Engineer: The target is human HMCES: CGRTSCHLPRDVLTRACAYQDRRGQQRLPEWRDPDKYCPSYNKSPQSNSPVLLSRLHFEKDADSSERIIAPMRWGLVPSWFKESDPSKLQFNTTNCRSDTVMEKRSFKVPLGKGRRCVVLADGFYEWQRCQGTNQRQPYFIYFPQIKTEKSGSIGAADSPENWEKVWDNWRLLTMAGIFDCWEPPEGGDVLYSYTIITVDSCKGLSDIHHRMPAILDGEEAVSKWLDFGEVSTQEALKLIHPTENITFHAVSSVVNNSRNNTPECLAPV

The starting nanobody, numbered sequentially along its chain, is: EVQLVESGGRLVRTGGSLRLSCAASGLTFSSYAMGWFRQAPGKEREVVAAISRSGGTTWHADFVKGRFTISRDNAKNTVYLQMNSLKPEDTAVYYCAASFGYHLTEDAYDYWGQGTQVTVSS

Predicted starting complex, target first:
Amino acid sequence: CGRTSCHLPRDVLTRACAYQDRRGQQRLPEWRDPDKYCPSYNKSPQSNSPVLLSRLHFEKDADSSERIIAPMRWGLVPSWFKESDPSKLQFNTTNCRSDTVMEKRSFKVPLGKGRRCVVLADGFYEWQRCQGTNQRQPYFIYFPQIKTEKSGSIGAADSPENWEKVWDNWRLLTMAGIFDCWEPPEGGDVLYSYTIITVDSCKGLSDIHHRMPAILDGEEAVSKWLDFGEVSTQEALKLIHPTENITFHAVSSVVNNSRNNTPECLAPV
Amino acid sequence: EVQLVESGGRLVRTGGSLRLSCAASGLTFSSYAMGWFRQAPGKEREVVAAISRSGGTTWHADFVKGRFTISRDNAKNTVYLQMNSLKPEDTAVYYCAASFGYHLTEDAYDYWGQGTQVTVSS
């Protein structure tokens, strides 16, 4: 998983993240660093995307079921990294394989500090290798969406009214992530960064790609992954598995160039 | 300076009971999950029980389930292990440990006590 869409305006995104705390109260997540949120149909590693994490990471007496939403850098920078420039990291931390997460120090250490997060996206892109050609067919992959009488089609992106019909009630993809906090050696703000945990693809995606992000399907899974105060690492890792509750459609090659940030990136072809 | 001090280990007969205590200082105790671990001679250290920071969630290893109970008193900065129906195979040095998150593996624990010896005679 190396490309996502996360394009919703902040207020729409925030409303899509409504949740219940452990006492059953309806809440919205509280933002940190909202000015670092950069919506785009075409997010790539090293860009910032919003993640959910427990308030307990920021407030020692907080209810660990309360959620913060914050932009973080895609590509985990370990807290022990010594260089001044994160781009000099000599191994790829965009993804973390679930089968080796407890063997890799870059992921095991922050996981042991309870640094679990939920990575938010409209959906993600994968490229299917086509037999007999060097070309690859991109797909946009996302949760099935509830259709209503007012629902619009993703392909009808030719009007602002259709945008609201599609996106106002969009179910955001919720992926399991690990984050870390890196203090630059020359000072400045702490860098928050994340990796997306991956698993073997479910049967429905196996013809597109052999790996998929670990998807947390439903509020119970999201709550348990986030709540490092009450849910152990061992119990949290049981949430990491493929899911068949996923859908997709082919998209044009416009998405191939990560500079393209238009609705055409995720429009069906 | 964080200190965890275990107490209560002693010699007991098979079938007996014992309560271990671990007093914590130098940390905000209510912010930490706690675990009890044990190490028998020639064996690797193993997790016995764990308790979340609030005390709302507990876990016990299968080999002690129904016999041992972890608990905590945040007002006294103390975690306990009530050990009932003791067997000779429970003979070990028992350690308490603290972690900011709730974990079941020893490498996730940041602070450790010096241990207290429990010996169960036949």
């Amino acid at each position: 998983c190396g490309r996502t869409s996360c394009h919703l305006p902040r207020d729409v995104l925030t409303r899509a993240c409504a949740y219940q705390d452990r006492r059953g109260q309806q809440r919205l997540p509280e933002w940190r660093d909202p000015d670092k949120y950069c919506p785009s149909y075409n997010k790539s590693p090293q860009s910032n995307s919003p993640v959910l994490l427990s308030r307990l990471h920021f407030e020692k007496d907080a209810d660990s079921s309360e959620r913060i939403i914050a932009p973080m850098r895609w590509g985990l920078v370990p807290s022990w990294f010594k260089e001044s420039d994160p781009s000099k990291l000599q191994f790829n931390t965009t993804n973390c394989r679930s089968d080796t997460v407890m063997e890799k120090r870059s992921f095991k250490v922050p996981l042991g500090k309870g640094r679990r997060c939920v990575v938010l996206a409209d959906g993600f892109y994968e490229w299917q290798r086509c037999q007999g050609t060097n070309q690859r067919q991109p797909y946009f992959i996302y949760f099935p969406q509830i259709k209503t009488e007012k629902s619009g089609s993703i392909g009808a992106a030719d009007s602002p009214e259709n945008w609201e019909k599609v996106w106002d009630n969009w179910r955001l993809l919720t992926m399991a992530g690990i984050f870390d906090c890196w203090e630059p050696p020359e000072g400045g703000d702490v860098l928050y960064s994340y990796t997306i945990i991956t698993v073997d693809s479910c049967k429905g995606l196996s013809d597109i790609h052999h790996r998929m992000p670990a998807i947390l399907d439903g509020e119970e899974a999201v709550s348990k992954w986030l709540d490092f105060g009450e849910v152990s690492t061992q119990e949290a890792l049981k949430l990491i598995h493929p899911t068949e509750n996923i859908t997709f459609h082919a998209v044009s090659s416009v998405v191939n160039n990560s500079r393209n940030n238009t609705p055409e990136c995720l429009a069906p072809v | 300076e964080v200190q965890l001090v275990e107490s209560g280990g002693r010699l007991v007969r098979t079938g007996g009971s014992l309560r271990l205590s671990c007093a914590a200082s130098g940390l905000t105790f209510s912010s930490y999950a706690m675990g009890w671990f044990r190490q028998a001679p020639g064996k690797e250290r193993e997790v016995v029980a764990a308790i979340s920071r609030s005390g709302g969630t507990t876990w016990h290893a299968d080999f002690v389930k129904g016999r041992f109970t972890i608990s905590r008193d945040n007002a006294k900065n103390t975690v306990y292990l009530q050990m009932n129906s003791l067997k000779p195979e429970d003979t070990a040095v028992y350690y308490c440990a603290a972690s900011f998150g709730y974990h079941l593996t020893e490498d996730a624990y940041d602070y450790w006590g010096q241990g207290t010896q429990v010996t169960v005679s036949s």

Analyst: Every structure and binding outcome here is a computed prediction, with no experiment behind it.

Engineer: Briefly, what do the binder changes Thr57Ser in CDR2 and Ser99Thr in CDR3 do to binding?

Analyst: They improve predicted binding, and this becomes the working design. The starting nanobody cannot be placed reliably on the target. Now its Ser57 hydrogen-bonds to the backbone of target Glu230, while Thr99 finds no lasting partner. Neither change can be credited separately.

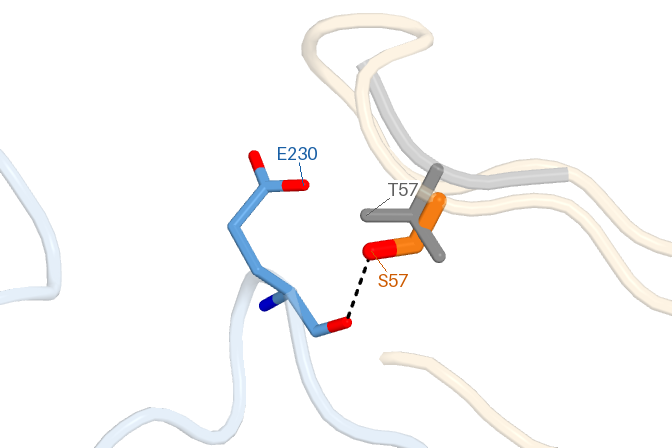
Thr57Ser beside target Glu230, with the old side chain gray, the new one orange and target residues blue. Only one of the repeated predictions is pictured each time, with dashes for its possible hydrogen bonds; a bond that most other predictions lack is treated as absent in the text.

Engineer: Is a variant with Thr99Asp and Phe100Trp, both in CDR3, likely to gain or lose affinity?

Analyst: Likely neither; predicted affinity holds, and the working design stays. Binder Phe100 rests against the hydrophobic target residues Leu56 and Phe228. With the acid and the larger ring, the binder's placement becomes uncertain, so contacts cannot explain the result.

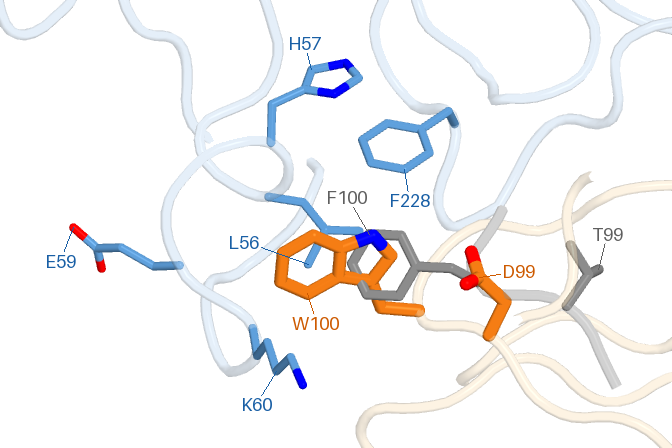
Thr99Asp and Phe100Trp, with target Leu56, Lys60 and Phe228.

Engineer: What is the expected affinity change for Thr99Asp and Phe100Trp together with His103Ser, also in CDR3?

Analyst: None to speak of, so they are not kept. Binder Asp99 grazes target Gly112, and Trp100 reaches target Lys60 as well as Leu56 and Phe228. The small Ser103 keeps histidine's contact with target Gly112 but loses Thr233. Binder Arg53 and Tyr102 also lose hydrogen bonds to the target backbone, so gains and losses may cancel.

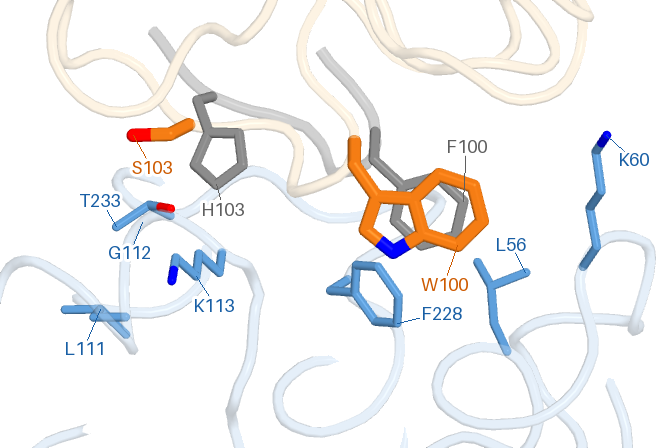
His103Ser and Phe100Trp, with target Leu56, Lys60, Gly112, Phe228 and Thr233.

Engineer: Claim: the Thr99Asn variant binds better than the working design. Agree or disagree?

Analyst: Agree, it is predicted to bind far better, and it is carried forward. Where threonine has no stable contact, Asn99 hydrogen-bonds to the backbone of Gly112, in a target helix. Its amide reaches farther than a threonine hydroxyl and, unlike aspartate, can donate to a backbone carbonyl, which may explain the gain.

Elsewhere, binder Ser30 and Ser31 gain hydrogen bonds to target Asp61, and Arg53 trades its bond to target Lys60 for a backbone pairing with Gly229. Binder Ser57 loses its bond, and Asp107 its salt bridge to target Lys108.

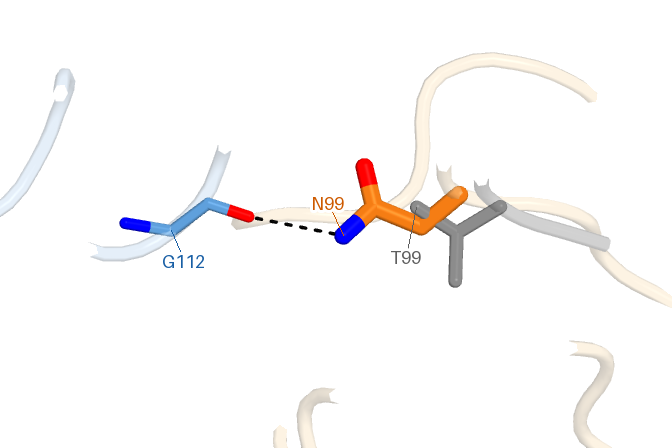
Thr99Asn beside target Gly112.

Engineer: Does Phe100Trp alone help or hurt?

Analyst: It hurts predicted binding badly, so Phe100 stays. Tryptophan keeps target Leu56 and Phe228 and adds Lys60, but binder Ser30 and Ser31 lose their bonds to target Asp61, with Ser31 switching to the Lys60 backbone. The bulkier ring may disturb the fit that comes with Asn99, which the earlier tryptophan variants do not have to lose.

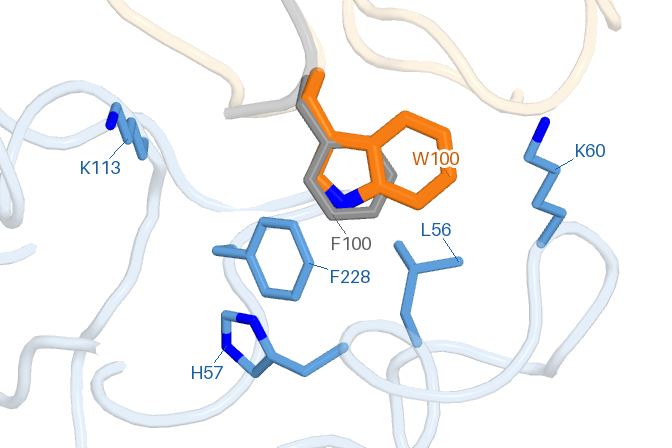
Phe100Trp, with target Leu56, Lys60 and Phe228.

Engineer: Briefly, how do Asn99Ser and Ala108Ser in CDR3 affect binding?

Analyst: They greatly impair it in the prediction, and both are dropped. Ser99 loses the bond to target Gly112, probably because it is too short, and Ser108 only skims that glycine where alanine sits snugly. The binder's bonds to target Asp61 and Gly229 give way to bonds to Lys60 and Glu230. Either change could contribute.

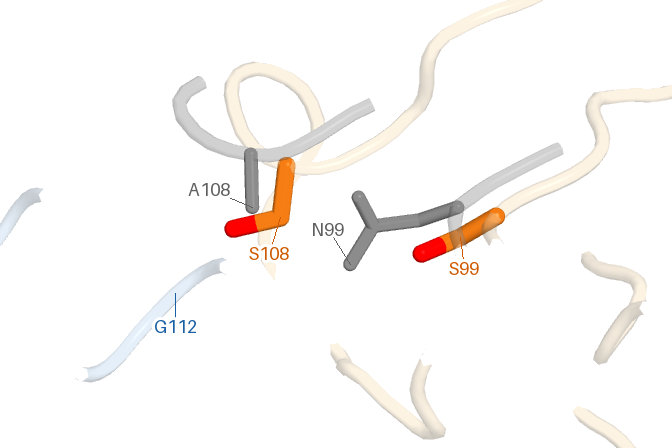
Asn99Ser and Ala108Ser, with target Gly112.

Engineer: Assess whether Asn99Ser with Thr105Tyr, also in CDR3, is likely to gain or lose affinity.

Analyst: It is predicted to lose a great deal, so the working design stands. Threonine only brushes target Gln234, whereas Tyr105 lies against Met102 and Thr233. But Ser99 again lacks the bond to target Gly112, and although binder His103 gains one there, the bonds to target Asp61 disappear. Losing Asn99 is the common suspect in these two variants, though neither isolates it.

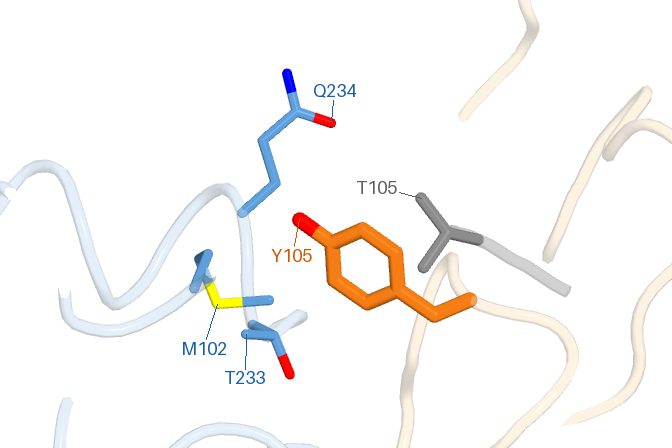
Thr105Tyr, with target Met102, Thr233 and Gln234.

Engineer: What affinity change is expected from Thr28Lys and Ser30Asn in CDR1, plus Gly101Ala in CDR3?

Analyst: A slight increase, and all three enter the working design. Lys28 keeps threonine's contact with target Asp61 and adds a salt bridge, while Asn30 gives up serine's hydrogen bond to that acid. Binder Gly101 only grazes the target, whereas alanine's methyl settles against target Lys113 and Phe228, plausibly filling a small gap. Binder Ser31 and Arg53 now bond to the backbone of target Lys60. The gain belongs to the combination.

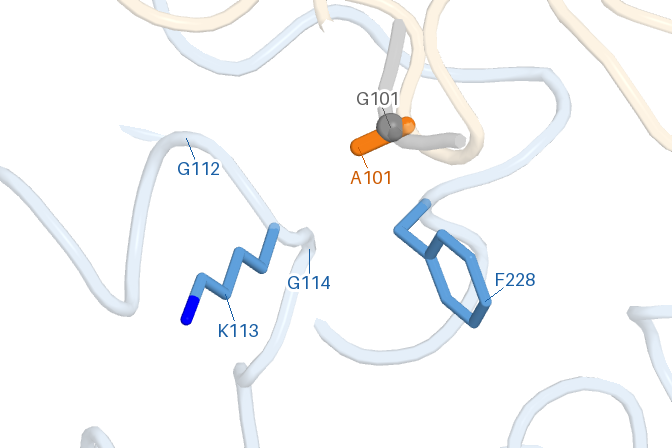
Gly101Ala, with target Gly112, Lys113, Gly114 and Phe228.

Engineer: Claim: Ala101Val makes a better binder than the working design. Agree or disagree?

Analyst: Disagree; its modelled binding is far worse, so alanine stays. Valine touches target Gly114 as well as Lys113 and Phe228, but binder Asn99 loses its bond to target Gly112. Binder His103 also leaves Gly112 and moves its hydrogen bond from target Thr233 to Gln234. The branched side chain seems to wedge its neighbours away from their partners.

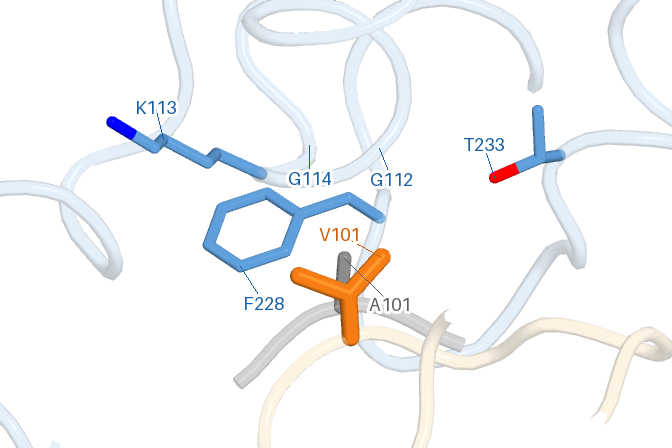
Ala101Val, with target Gly112, Lys113, Gly114 and Phe228.

Engineer: Does Thr105Asp help or hurt?

Analyst: Neither, in the prediction, and it is not kept. Like threonine, aspartate just brushes target Gln234, and it approaches Met102 and Lys108 without forming a salt bridge. Binder Lys28 and Ala101 lose some packing, and His103 its bond to target Thr233, at no evident cost. Position 105 appears peripheral.

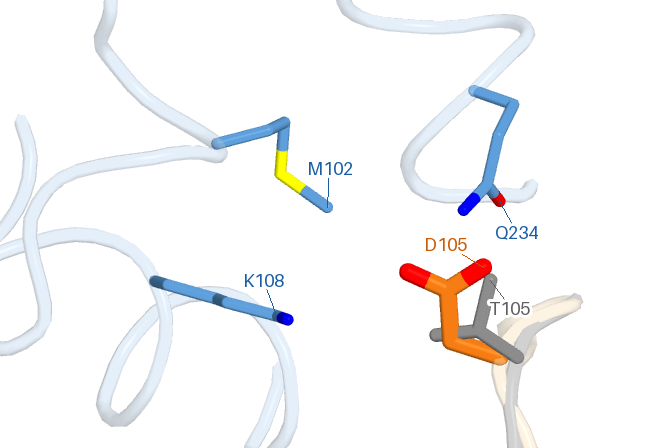
Thr105Asp, with target Met102, Lys108 and Gln234.

Engineer: Briefly, what does Asp110Glu in CDR3 do to binding?

Analyst: It slightly improves predicted binding and joins the working design. The side chain keeps its charge and grows by one methylene. Neither acid makes a lasting contact with the target, so the contacts leave this small gain unexplained.

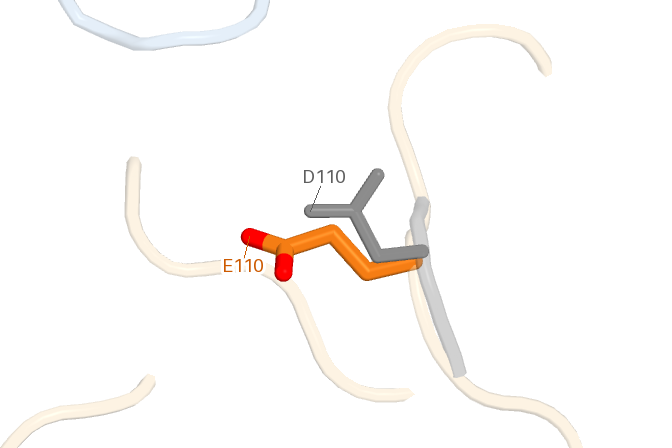
Asp110Glu, with no target residue close enough to be drawn.

Engineer: Is Phe100Tyr with Glu106Ala, both in CDR3, likely to gain or lose affinity?

Analyst: Likely neither; computed affinity holds, and the working design stays. Tyrosine preserves the ring's contacts with target Leu56 and Phe228, reaches Lys60 and hydrogen-bonds to the Leu56 backbone, while binder Ser31 loses its packing against Lys60. The new bond may only repay the cost of taking a hydroxyl out of water. Neither residue at binder position 106 engages the target.

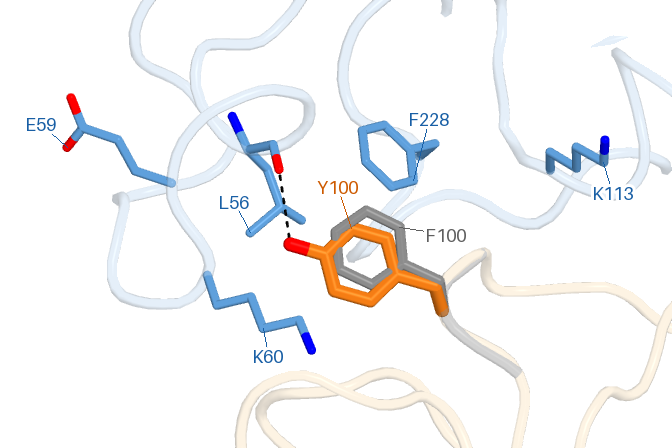
Phe100Tyr, with target Leu56, Lys60 and Phe228.

Engineer: What is the expected affinity change for Lys28Thr?

Analyst: Essentially none, and Lys28 remains. Threonine loses the salt bridge and packing with target Asp61. The binder also sheds contacts with target Lys60 and Gly112, while its Tyr102 backbone gains a bond to target Thr233. The salt bridge therefore looks dispensable, perhaps because water competes for both charges.

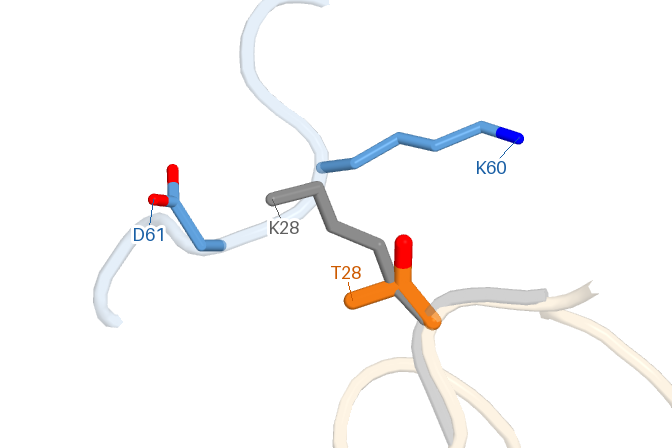
Lys28Thr, with target Lys60 and Asp61.

Engineer: Claim: combining Phe100Tyr, Thr105Asp and Glu106Ala beats the working design. Agree or disagree?

Analyst: Disagree; predicted binding is about equal, and none is adopted. Tyr100 again bonds to the backbone of target Leu56, Asp105 skims target Met102 and Gln234, and Ala106 has no steady partner. Binder Lys28 gains contact with target Lys60, but His103 loses its bond to target Thr233 and Leu104 its contact with target Ser232. Changes that are neutral in earlier variants stay neutral together.

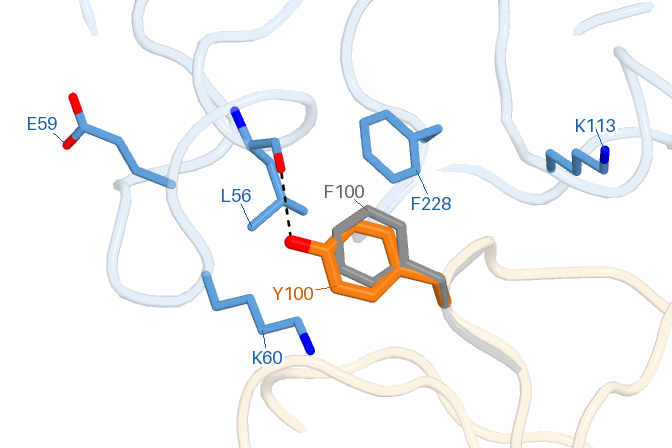
Phe100Tyr, with target Leu56, Glu59, Lys60, Lys113 and Phe228.

Engineer: Does Asn30Arg in CDR1 help or hurt?

Analyst: Neither, as modelled, so Asn30 stays. Asparagine lightly touches target Asp61, and arginine makes no stable contact at all. Placing a long, flexible, positive side chain near an acid does not ensure a salt bridge.

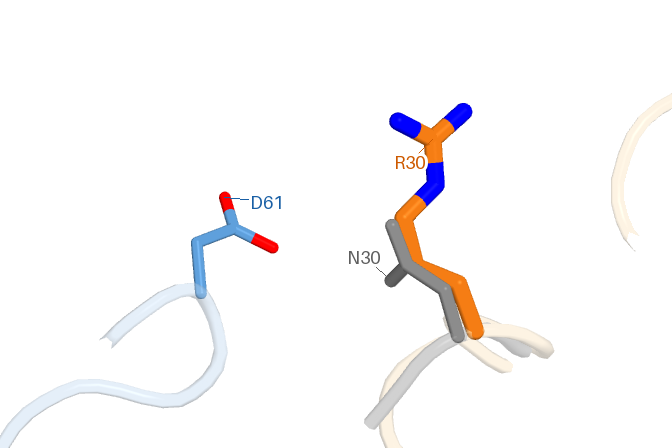
Asn30Arg, with target Asp61.

Engineer: Briefly, how do Ala101Gln and His103Asn affect binding?

Analyst: They sharply impair predicted binding and are not kept. Gln101 retains alanine's contacts and adds target Gly114 and a bond to Thr233. Asn103 bonds to target Thr233 and Gln234 but lacks histidine's packing against Gly112 and Thr233. Binder Asn99 loses its bond to target Gly112, and Arg53 its pairing with target Gly229. The resemblance to valine suggests crowding at position 101, though His103Asn may share the blame.

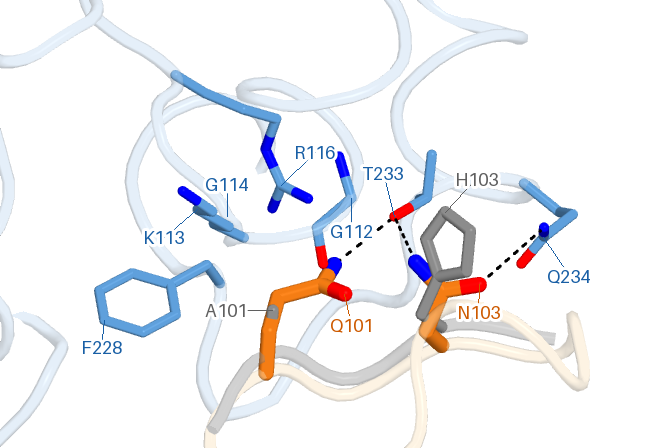
Ala101Gln and His103Asn, with target Gly112, Lys113, Gly114, Phe228, Thr233 and Gln234.

Engineer: Which design is best overall?

Analyst: The working design carrying Thr28Lys, Ser30Asn, Thr57Ser, Ser99Asn, Gly101Ala and Asp110Glu. It has a confidently modelled interface and is predicted to bind far better than the start: EVQLVESGGRLVRTGGSLRLSCAASGLKFNSYAMGWFRQAPGKEREVVAAISRSGGSTWHADFVKGRFTISRDNAKNTVYLQMNSLKPEDTAVYYCAANFAYHLTEDAYEYWGQGTQVTVSS

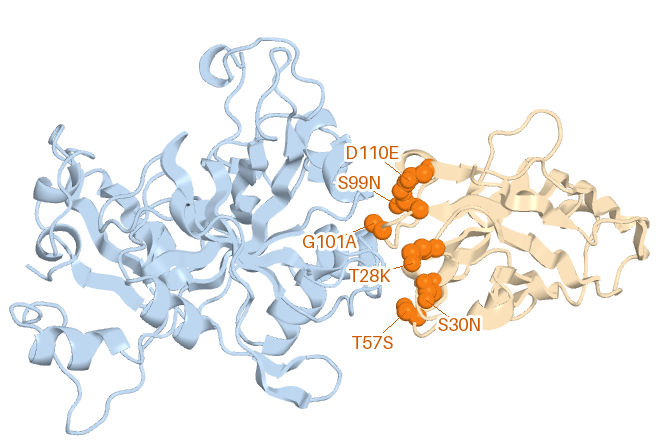
The final complex, with the target pale blue, the binder pale orange and side chains that differ from the start as orange spheres.

Engineer: What does this target want from a binder?

Analyst: The predictions favor a CDR3 fitted closely against target Gly112, Lys113 and the stretch from Phe228 to Gln234. The clearest preference is asparagine at binder position 99, bonding to the Gly112 backbone. Position 100 suits phenylalanine or tyrosine against target Leu56 and Phe228, and position 101 a small residue such as alanine. Binder Tyr102, His103 and Leu104 add packing and hydrogen bonds along that stretch, and Ala108 rests on target Gly112.

In CDR2, Ser52 and Ser54 bond to target Glu230, and Arg53 to the target backbone at Lys60, Ala62 and Gly229. Ser31 in CDR1 also holds target Lys60, though no variant tests these binder residues.

The predictions disfavor tryptophan at 100 alongside Asn99, and variants with serine at 99 or with valine or glutamine at 101. New charges at 28, 30 and 105 bring little. Above all, they argue against adding bulk for extra contact at the expense of the bond between binder Asn99 and target Gly112.